# Fitting a minibinder to a PIN domain surface

A surface that mixes oily patches with charged side chains poses a problem for a binder, which has to cover the first without stranding the second away from water. The target here, a PIN domain-containing protein from Pseudomonadota, offered such a site.

Target sequence: MGLLLDTATLIWWIYDARRLPVGAIQAIKDDQRVFVSSVTAMELATKLRIGKLPQVHALVAGFAKHCAIDGFEILPLLHEHVLRGGSVPGEPRDPFDRMLAGQAIVENLSIVSPDVAFDALGARRLW

Starting 65-residue minibinder: PTEFQEALMEFAQSFVDAMRDDVGSGPEHAPEVADLLDDFQALLASFHPGNSDVRRAVAEVRGRM

This is the structural model for those sequences.
């Protein structure tokens, strides 16, 4: 079984790991595969463009390199991920969360996130 | 519309709603939101061969703006 980091978890891991709970840190450091989504790259680039999260400029500029340094694999977005994420009825409606949830469900990954929205979207969540 | 097309339209509409929350929903912000939707379409299409479905879904959402 593997892990998928949400965007906030990746940011905290790189910039201020003290904000992560011990259980999340231990899970990320275990012998399991840790994925970071191309959806996260999309979200970071979008937020940077519109003036949100200016602190992530270096991460966006070297996204693949930053992921590789920590041994994180980049998970590409596939048709199945979009279909699953877009098909979940009800709330939440955040597009990046829905894409990540779809990826986690289809790929049978646990998402590392403080956001309870992933529970409502049907993803297995670790925090 | 197919089940996949409906999912894409819902995702594109959710993106527009989120950008309006971040940028602004007044008519003076509509051009920037439309540009962001274009970027979103391009990024989504890069992950999906047969990007006509993505373009149709985005065009429908753009028409509602």
């Amino acid at each position: 079984m593997g892990l998928l980091l949400d965007t906030a978890t990746l940011i905290w891991w790189i910039y201020d790991a003290r904000r992560l709970p011990v259980g999340a840190i231990q899970a990320i450091k275990d012998d399991q595969r840790v994925f970071v989504s191309s959806v996260t790259a999309m979200e970071l680039a979008t937020k940077l463009r519109i003036g949100k999260l200016p602190q992530v400029h270096a991460l966006v500029a070297g996204f693949a390199k930053h992921c590789a340094i920590d041994g994180f694999e980049i998970l590409p977005l596939l048709h199945e991920h979009v279909l699953r994420g877009g098909s979940v009825p009800g709330e939440p409606r955040d597009p990046f969360d829905r894409m990540l949830a779809g990826q986690a469900i289809v790929e049978n990954l646990s998402i590392v996130s403080p956001d309870v929205a992933f529970d409502a979207l049907g993803a297995r969540r670790l925090w | 519309p197919t089940e996949f097309q409906e999912a894409l339209m819902e995702f594109a509409q959710s993106f527009v709603d989120a950008m309006r929350d971040d940028v602004g929903s007044g008519p003076e912000h509509a051009p920037e939101v439309a540009d962001l939707l274009d970027d979103f379409q391009a990024l989504l299409a890069s992950f999906h061969p047969g990007n006509s479905d993505v373009r149709r879904a985005v065009a429908e959402v753009r028409g509602r703006m």

The target's Met42, Ile50, Val82, Pro95, Phe96 and Met99 supplied nonpolar surface, while its Lys47, Arg49, Lys52, Arg93 and Asp94 supplied charge. The binder laid two helices across them.

All structures and binding outcomes here were computed predictions, with no measurements behind them. Each candidate carried one or two binder edits and was compared with the best design up to that point, called the parent sequence.

Candidate 1. Changing Phe11 to Leu and Asp35 to Ser greatly improved predicted binding. On the first helix, Phe11 had rested against target Pro95 and Met99, whereas leucine reached Val82, Gly86, Arg98 and Met99. On the second, Ser35 formed a hydrogen bond to target Arg49, which the aspartate had only grazed. A better nonpolar fit, the new bond or both could have been responsible. Both edits entered the parent sequence.

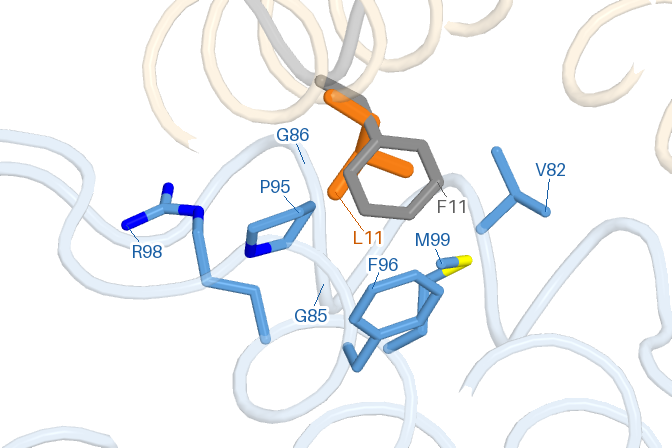
Phe11 to Leu near target Val82, Gly86 and Met99, with the old side chain gray, the new one orange and target residues blue. Dashes in these pictures mark polar contacts in a single prediction; some don't hold up in repeat predictions, and the text doesn't count them.

Candidate 2. With Leu11 to Phe and Leu43 to Ala, the design came out far behind in the prediction. No reliable bound arrangement emerged, so there were no new contacts to inspect. The edits undid the leucine's fit against target Val82 and Gly86 and shortened a side chain that had covered target Met42. Either might have been costly, and neither was kept.

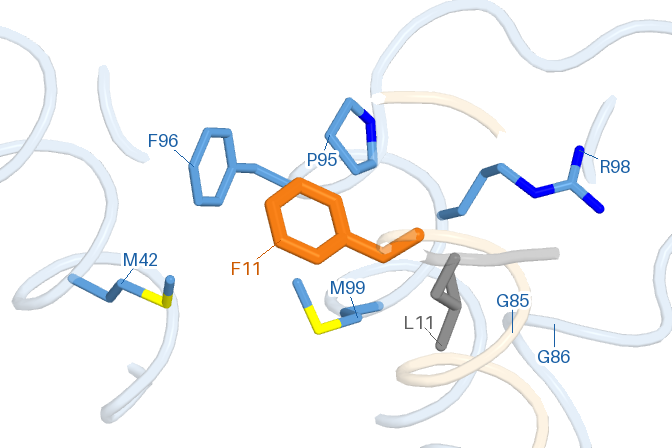
Leu11 to Phe, overlaid on the parent's pose, near target Gly86, Pro95 and Met99.

Candidate 3. Ala18 to Lys with Phe47 to Ser outperformed the parent sequence in silico. Ala18 had touched only target Pro95; lysine added Phe96 and a salt bridge to Asp94, despite lying near the target's positive Lys47. Ser47 gave up the ring's contacts with target Ser38 and Pro76, but lay along Leu77 and Leu78 and made a backbone-to-backbone hydrogen bond with His79. Charge pairing and a closer backbone approach were both plausible benefits, and both edits were carried forward.

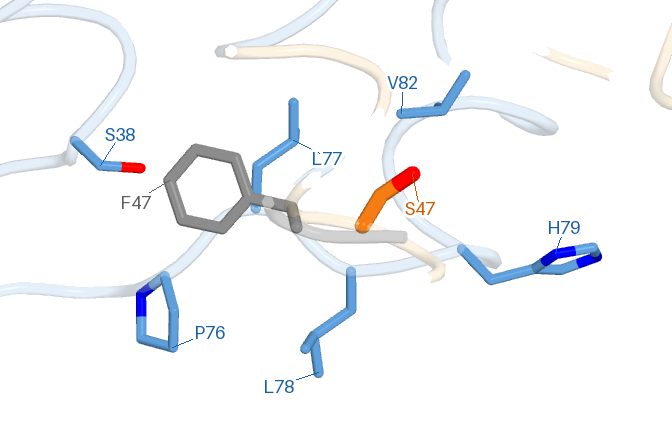
Phe47 to Ser beside target Leu77, Leu78 and His79.

Candidate 4. Glu10 to Ala and Asp22 to Ala together scored far below the parent sequence. Glu10 had formed a salt bridge with target Arg93, and Asp22 had leaned on target Ile50 and Lys52. Without them, the binder could not be placed with confidence. Acids probably suited these basic parts of the site, though the two losses could not be weighed separately.

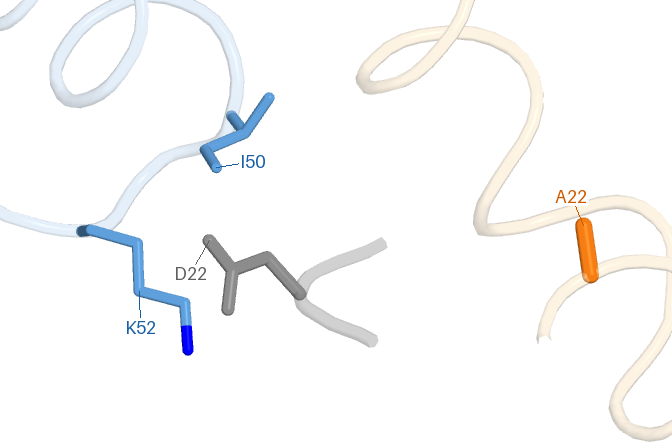
Asp22 to Ala, overlaid on the parent's pose, near target Ile50 and Lys52.

Candidate 5. Ser35 to Glu plus Leu36 to Tyr sharply reduced predicted binding. The local contacts did not explain why: Glu35 made a salt bridge with target Arg49, and Tyr36 met Arg49 and Ile50 as leucine had. Farther away, binder Phe4 lost target Leu83 and binder Leu43 lost target Met99, so accommodating the larger residues may have shifted the helices.

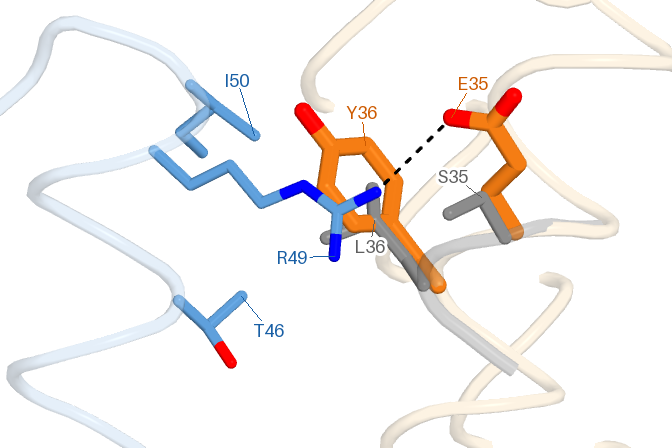
Leu36 to Tyr and Ser35 to Glu beside target Thr46, Arg49 and Ile50.

Candidate 6. Ser35 to Ala left predicted binding essentially unchanged. Removing the hydroxyl removed the hydrogen bond to target Arg49, which alanine merely brushed. That bond apparently contributed little, hinting that the gain in candidate 1 came from Leu11 or from losing the aspartate. The parent sequence kept its serine.

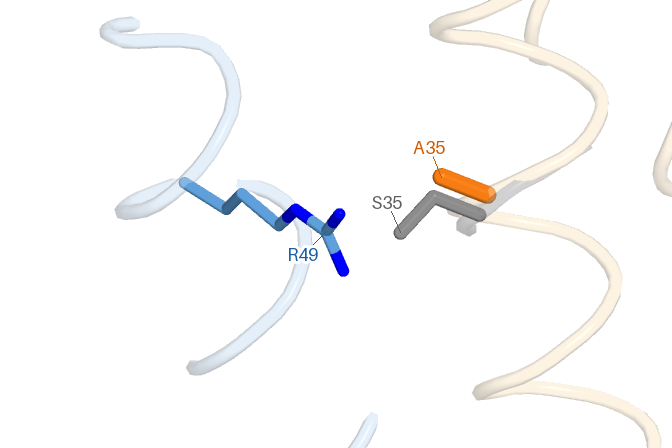
Ser35 to Ala next to target Arg49.

Candidate 7. Phe15 to Trp underperformed in silico. The larger ring retained target Pro95 and Phe96 and extended to Met42 and Thr46, while binder Leu11 lost its contact with target Pro95. Tryptophan may have crowded its neighbor on the helix; touching more of the target was not enough to help.

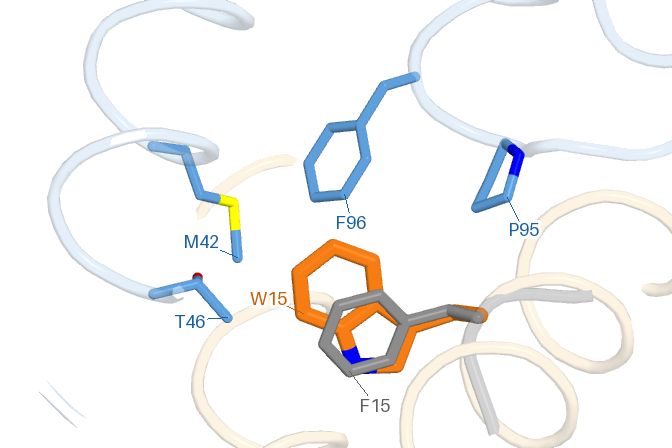
Phe15 to Trp among target Met42, Thr46, Pro95 and Phe96.

Candidate 8. Phe4 to Ser scored about level with the parent sequence. Near the start of the first helix, the ring had covered target His79, Val82 and Leu83, whereas serine scarcely reached His79 and Leu83. This aromatic packing seemed dispensable, but with no gain the edit was not adopted.

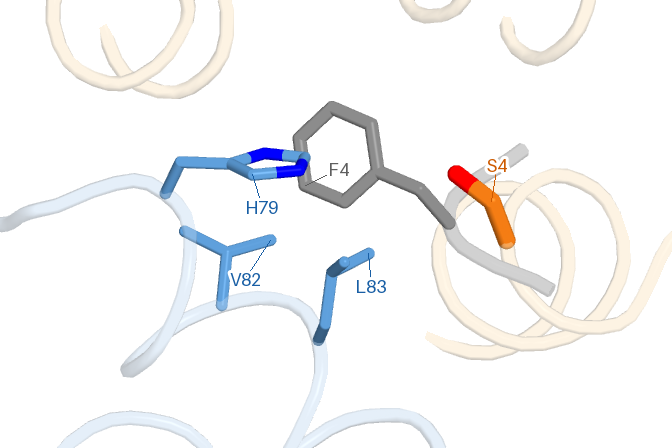
Phe4 to Ser facing target His79, Val82 and Leu83.

Candidate 9. Ala7 to Phe combined with Ser47 to Ile came out far behind in the prediction. Phe7 kept target Gly86 but lost Leu83. Ile47 added packing against target His79 and Val82 but lacked the backbone hydrogen bond. Binder Phe4, Leu8 and Leu11 all lost touch with target Val82, suggesting that bulk at one or both small positions had propped the binder away.

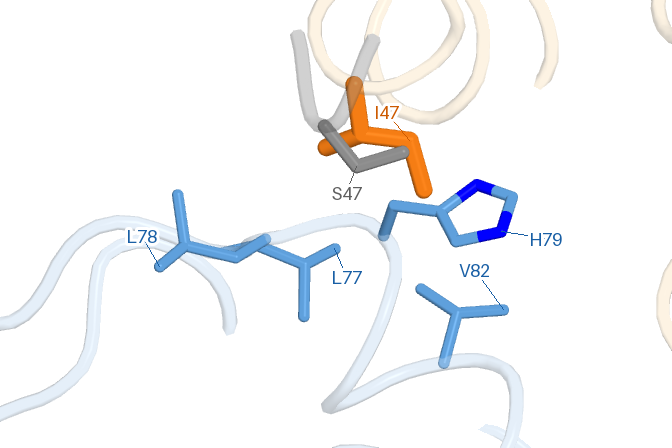
Ser47 to Ile near target Leu77, Leu78, His79 and Val82.

Candidate 10. After Ser14 to Ala and Asp39 to Ala, predicted binding was about the same. Ala14 still lay against target Arg93 and Pro95, without serine's hydrogen bonds to Arg93. Ala39 gave up the salt bridge to target Arg49 and most contact with Met42. Such polar bonds compete with water, which may explain their small net value. The parent sequence stood.

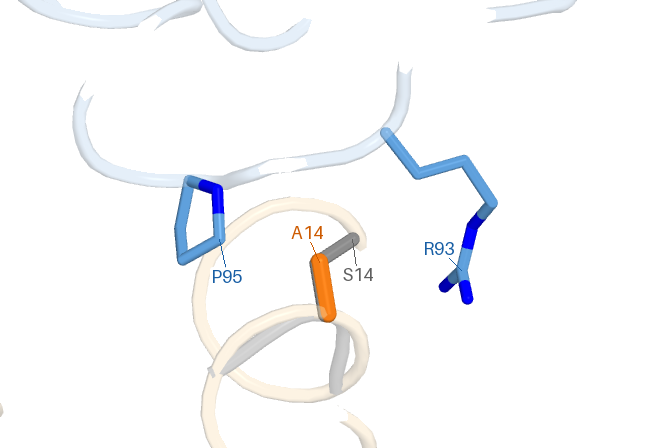
Ser14 to Ala beside target Arg93 and Pro95.

Candidate 11. Glu32 to Met made no appreciable difference in silico. Glutamate had only skimmed target Arg49 and Ile50, and methionine only skimmed Arg49. The position probably sat too far out for a nonpolar side chain to bury useful surface, and glutamate stayed.

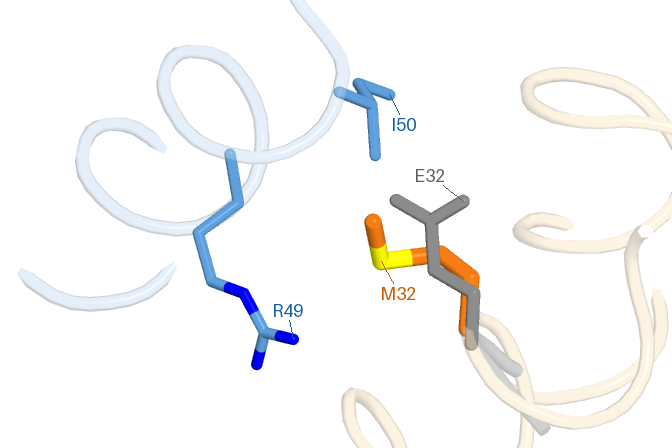
Glu32 to Met near target Arg49 and Ile50.

Candidate 12. Leu43 to Phe came out ahead in the prediction. Both residues reached from the second helix to target Val39, Met42 and Leu77, but phenylalanine exchanged Met99 for Ser38. On the first helix, Ala7 gained target Val82 and Phe15 gained target Thr46. The broad ring likely filled this mostly nonpolar patch better, and it joined the parent sequence.

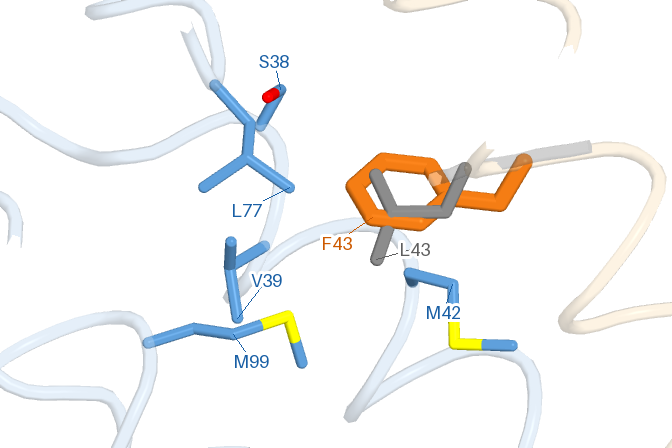
Leu43 to Phe among target Ser38, Val39, Met42, Leu77 and Met99.

Candidate 13. Leu8 to Val with Phe43 to Thr scored below the parent sequence. Val8 hardly reached target Val82, which leucine had contacted, and Thr43 kept only Met42 of the target patch under the ring. A small polar residue seemed a poor cover for that surface, although the shortening at position 8 may also have mattered.

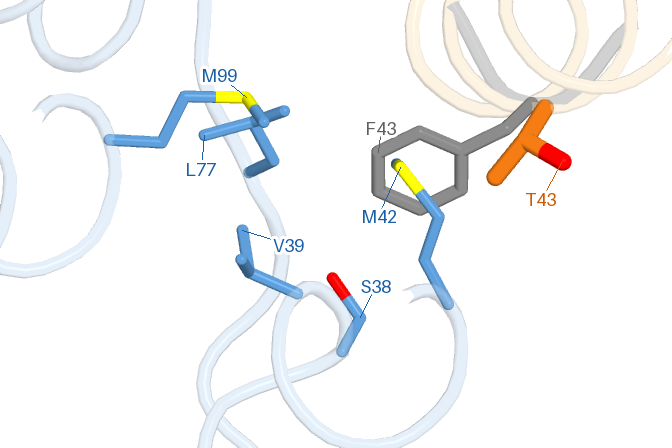
Phe43 to Thr facing target Ser38, Val39, Met42 and Leu77.

Candidate 14. Editing Phe4 to Asp and Phe40 to Leu reduced predicted binding. Asp4 retained target Leu83 but lost His79 and Val82, and Leu40 retained target Met42 but lost Met99. Since serine had been tolerated at position 4, the likelier costs were a charge beside nonpolar surface or thinner coverage of the methionines.

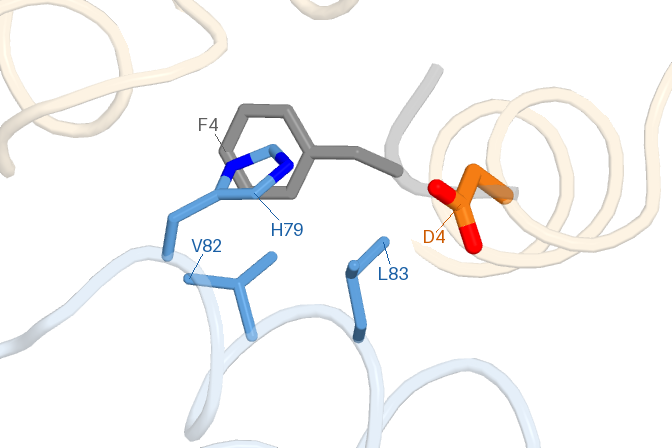
Phe4 to Asp beside target His79, Val82 and Leu83.

Candidate 15. Leu8 to Phe and Leu36 to Lys heavily underperformed in silico. The modelled complex was too uncertain to read. In the parent sequence, Leu8 had met target Val82, and Leu36 had rested on target Arg49 and Ile50. Lysine would have brought positive charge next to that arginine, while the ring at position 8 might have been too large.

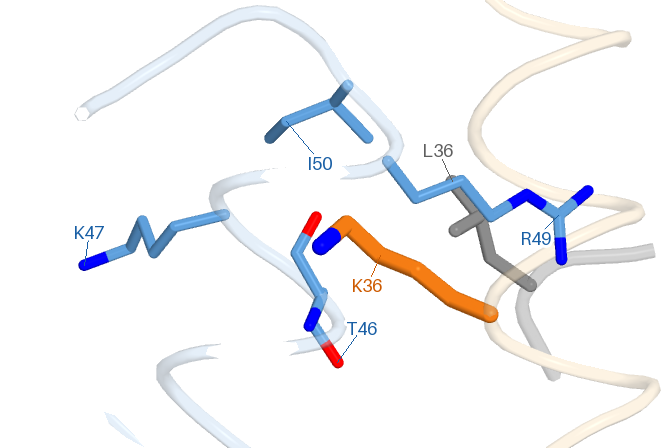
Leu36 to Lys, overlaid on the parent's pose, near target Lys47, Arg49 and Ile50.

Candidate 16. Ala7 to Gly paired with Ser14 to Ala came out behind in the prediction. Ala7 had nestled against target Val82, Leu83 and Gly86, but glycine made only glancing contact with Gly86. Position 14 kept target Pro95 and had accepted alanine in candidate 10. Suspicion therefore fell on glycine, which removes a methyl group and tends to loosen helices.

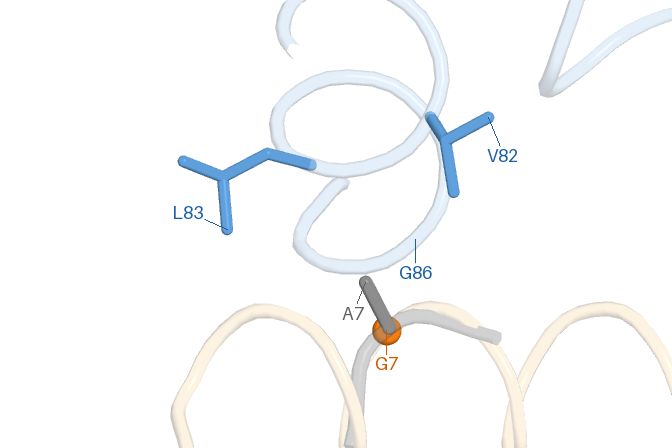
Ala7 to Gly opposite target Val82, Leu83 and Gly86.

Candidate 17. With Ser14 to Met and Ser35 to Val, predicted binding held roughly steady. Methionine extended beyond target Pro95 to Arg93 and Arg98, while valine lost serine's hydrogen bonds to target Arg49. The effects may have cancelled, or both positions may simply have been permissive, as the alanine edits suggested. Neither edit was retained.

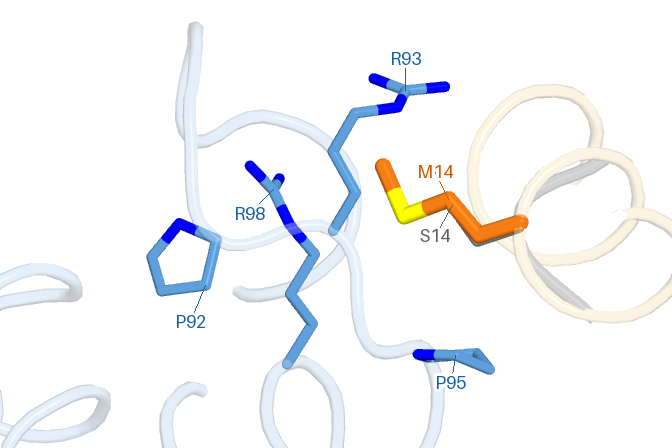
Ser14 to Met near target Pro92, Arg93, Pro95 and Arg98.

Candidate 18. Phe4 to Leu and Asp22 to Trp scored far below the parent sequence. No trustworthy binding geometry was found. The ring's contacts with target His79, Val82 and Leu83 had earlier seemed expendable, so the stronger suspect was position 22, where a bulky neutral ring replaced a small acid beside target Ile50 and Lys52.

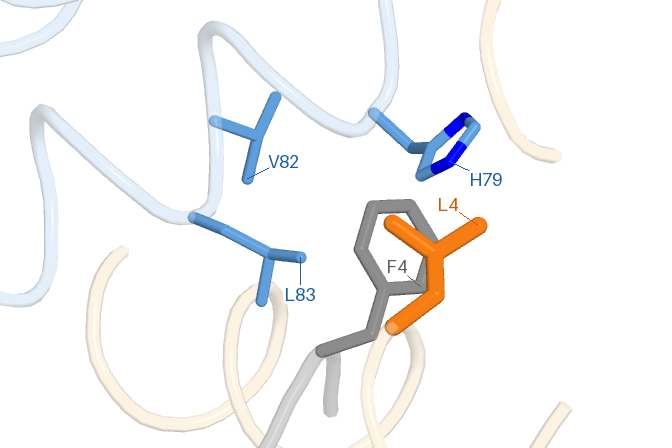
Phe4 to Leu, overlaid on the parent's pose, beside target His79, Val82 and Leu83.

Candidate 19. Ala7 to Gly together with Leu44 to Phe underperformed in silico. Glycine again lost target Val82 and Leu83. Leu44 had only grazed target Leu77, whereas Phe44 engaged Leu77, Val82 and Met99, but binder Phe40 lost both target Met42 and Met99. The new ring may have displaced existing packing, or failed to make up for the glycine.

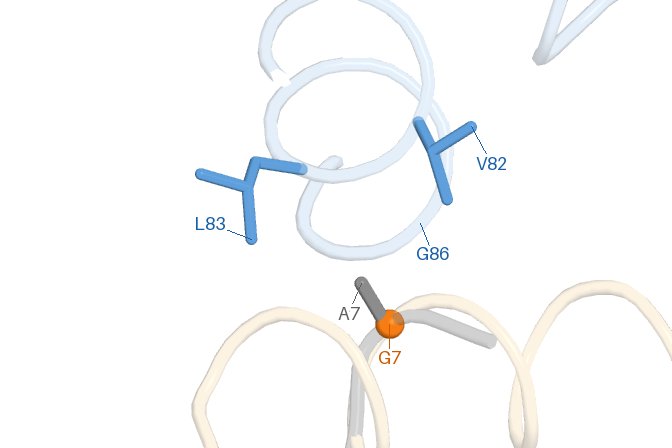
Ala7 to Gly near target Val82, Leu83 and Gly86.

The best design overall was candidate 12, whose predicted binding was far better than that of the starting design. It carried Phe11 to Leu, Ala18 to Lys, Asp35 to Ser, Leu43 to Phe and Phe47 to Ser.

Final sequence: PTEFQEALMELAQSFVDKMRDDVGSGPEHAPEVASLLDDFQAFLASSHPGNSDVRRAVAEVRGRM

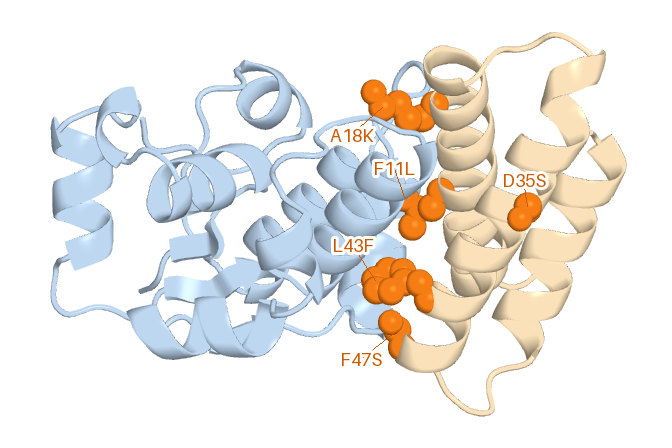
The final complex, with the target pale blue, the binder pale orange and side chains that differ from the start as orange spheres.

The predictions favored a binder with a closely fitted nonpolar core: Leu11 against target Val82 and Met99, Phe15 against target Pro95 and Phe96, Phe40 across the two target methionines, and Phe43 over target Val39, Met42 and Leu77. Single edits supported phenylalanine over leucine at position 43 and over tryptophan at 15. The other preferences were inferred from paired edits.

Around that core, the favored binder had small residues at Ala7 and Ser47, leucine at 36, and charges that complemented the target: Lys18 toward its Asp94, and Glu10 and Asp22 near its Arg93 and Lys52. Binder positions 4, 14, 32, 35 and 39 each tolerated at least one substitution. Designs fared worse in silico when they included added bulk at 7, 15, 22, 36 or 47, glycine at 7, smaller side chains at 40 or 43, or a positive charge beside the target's Arg49.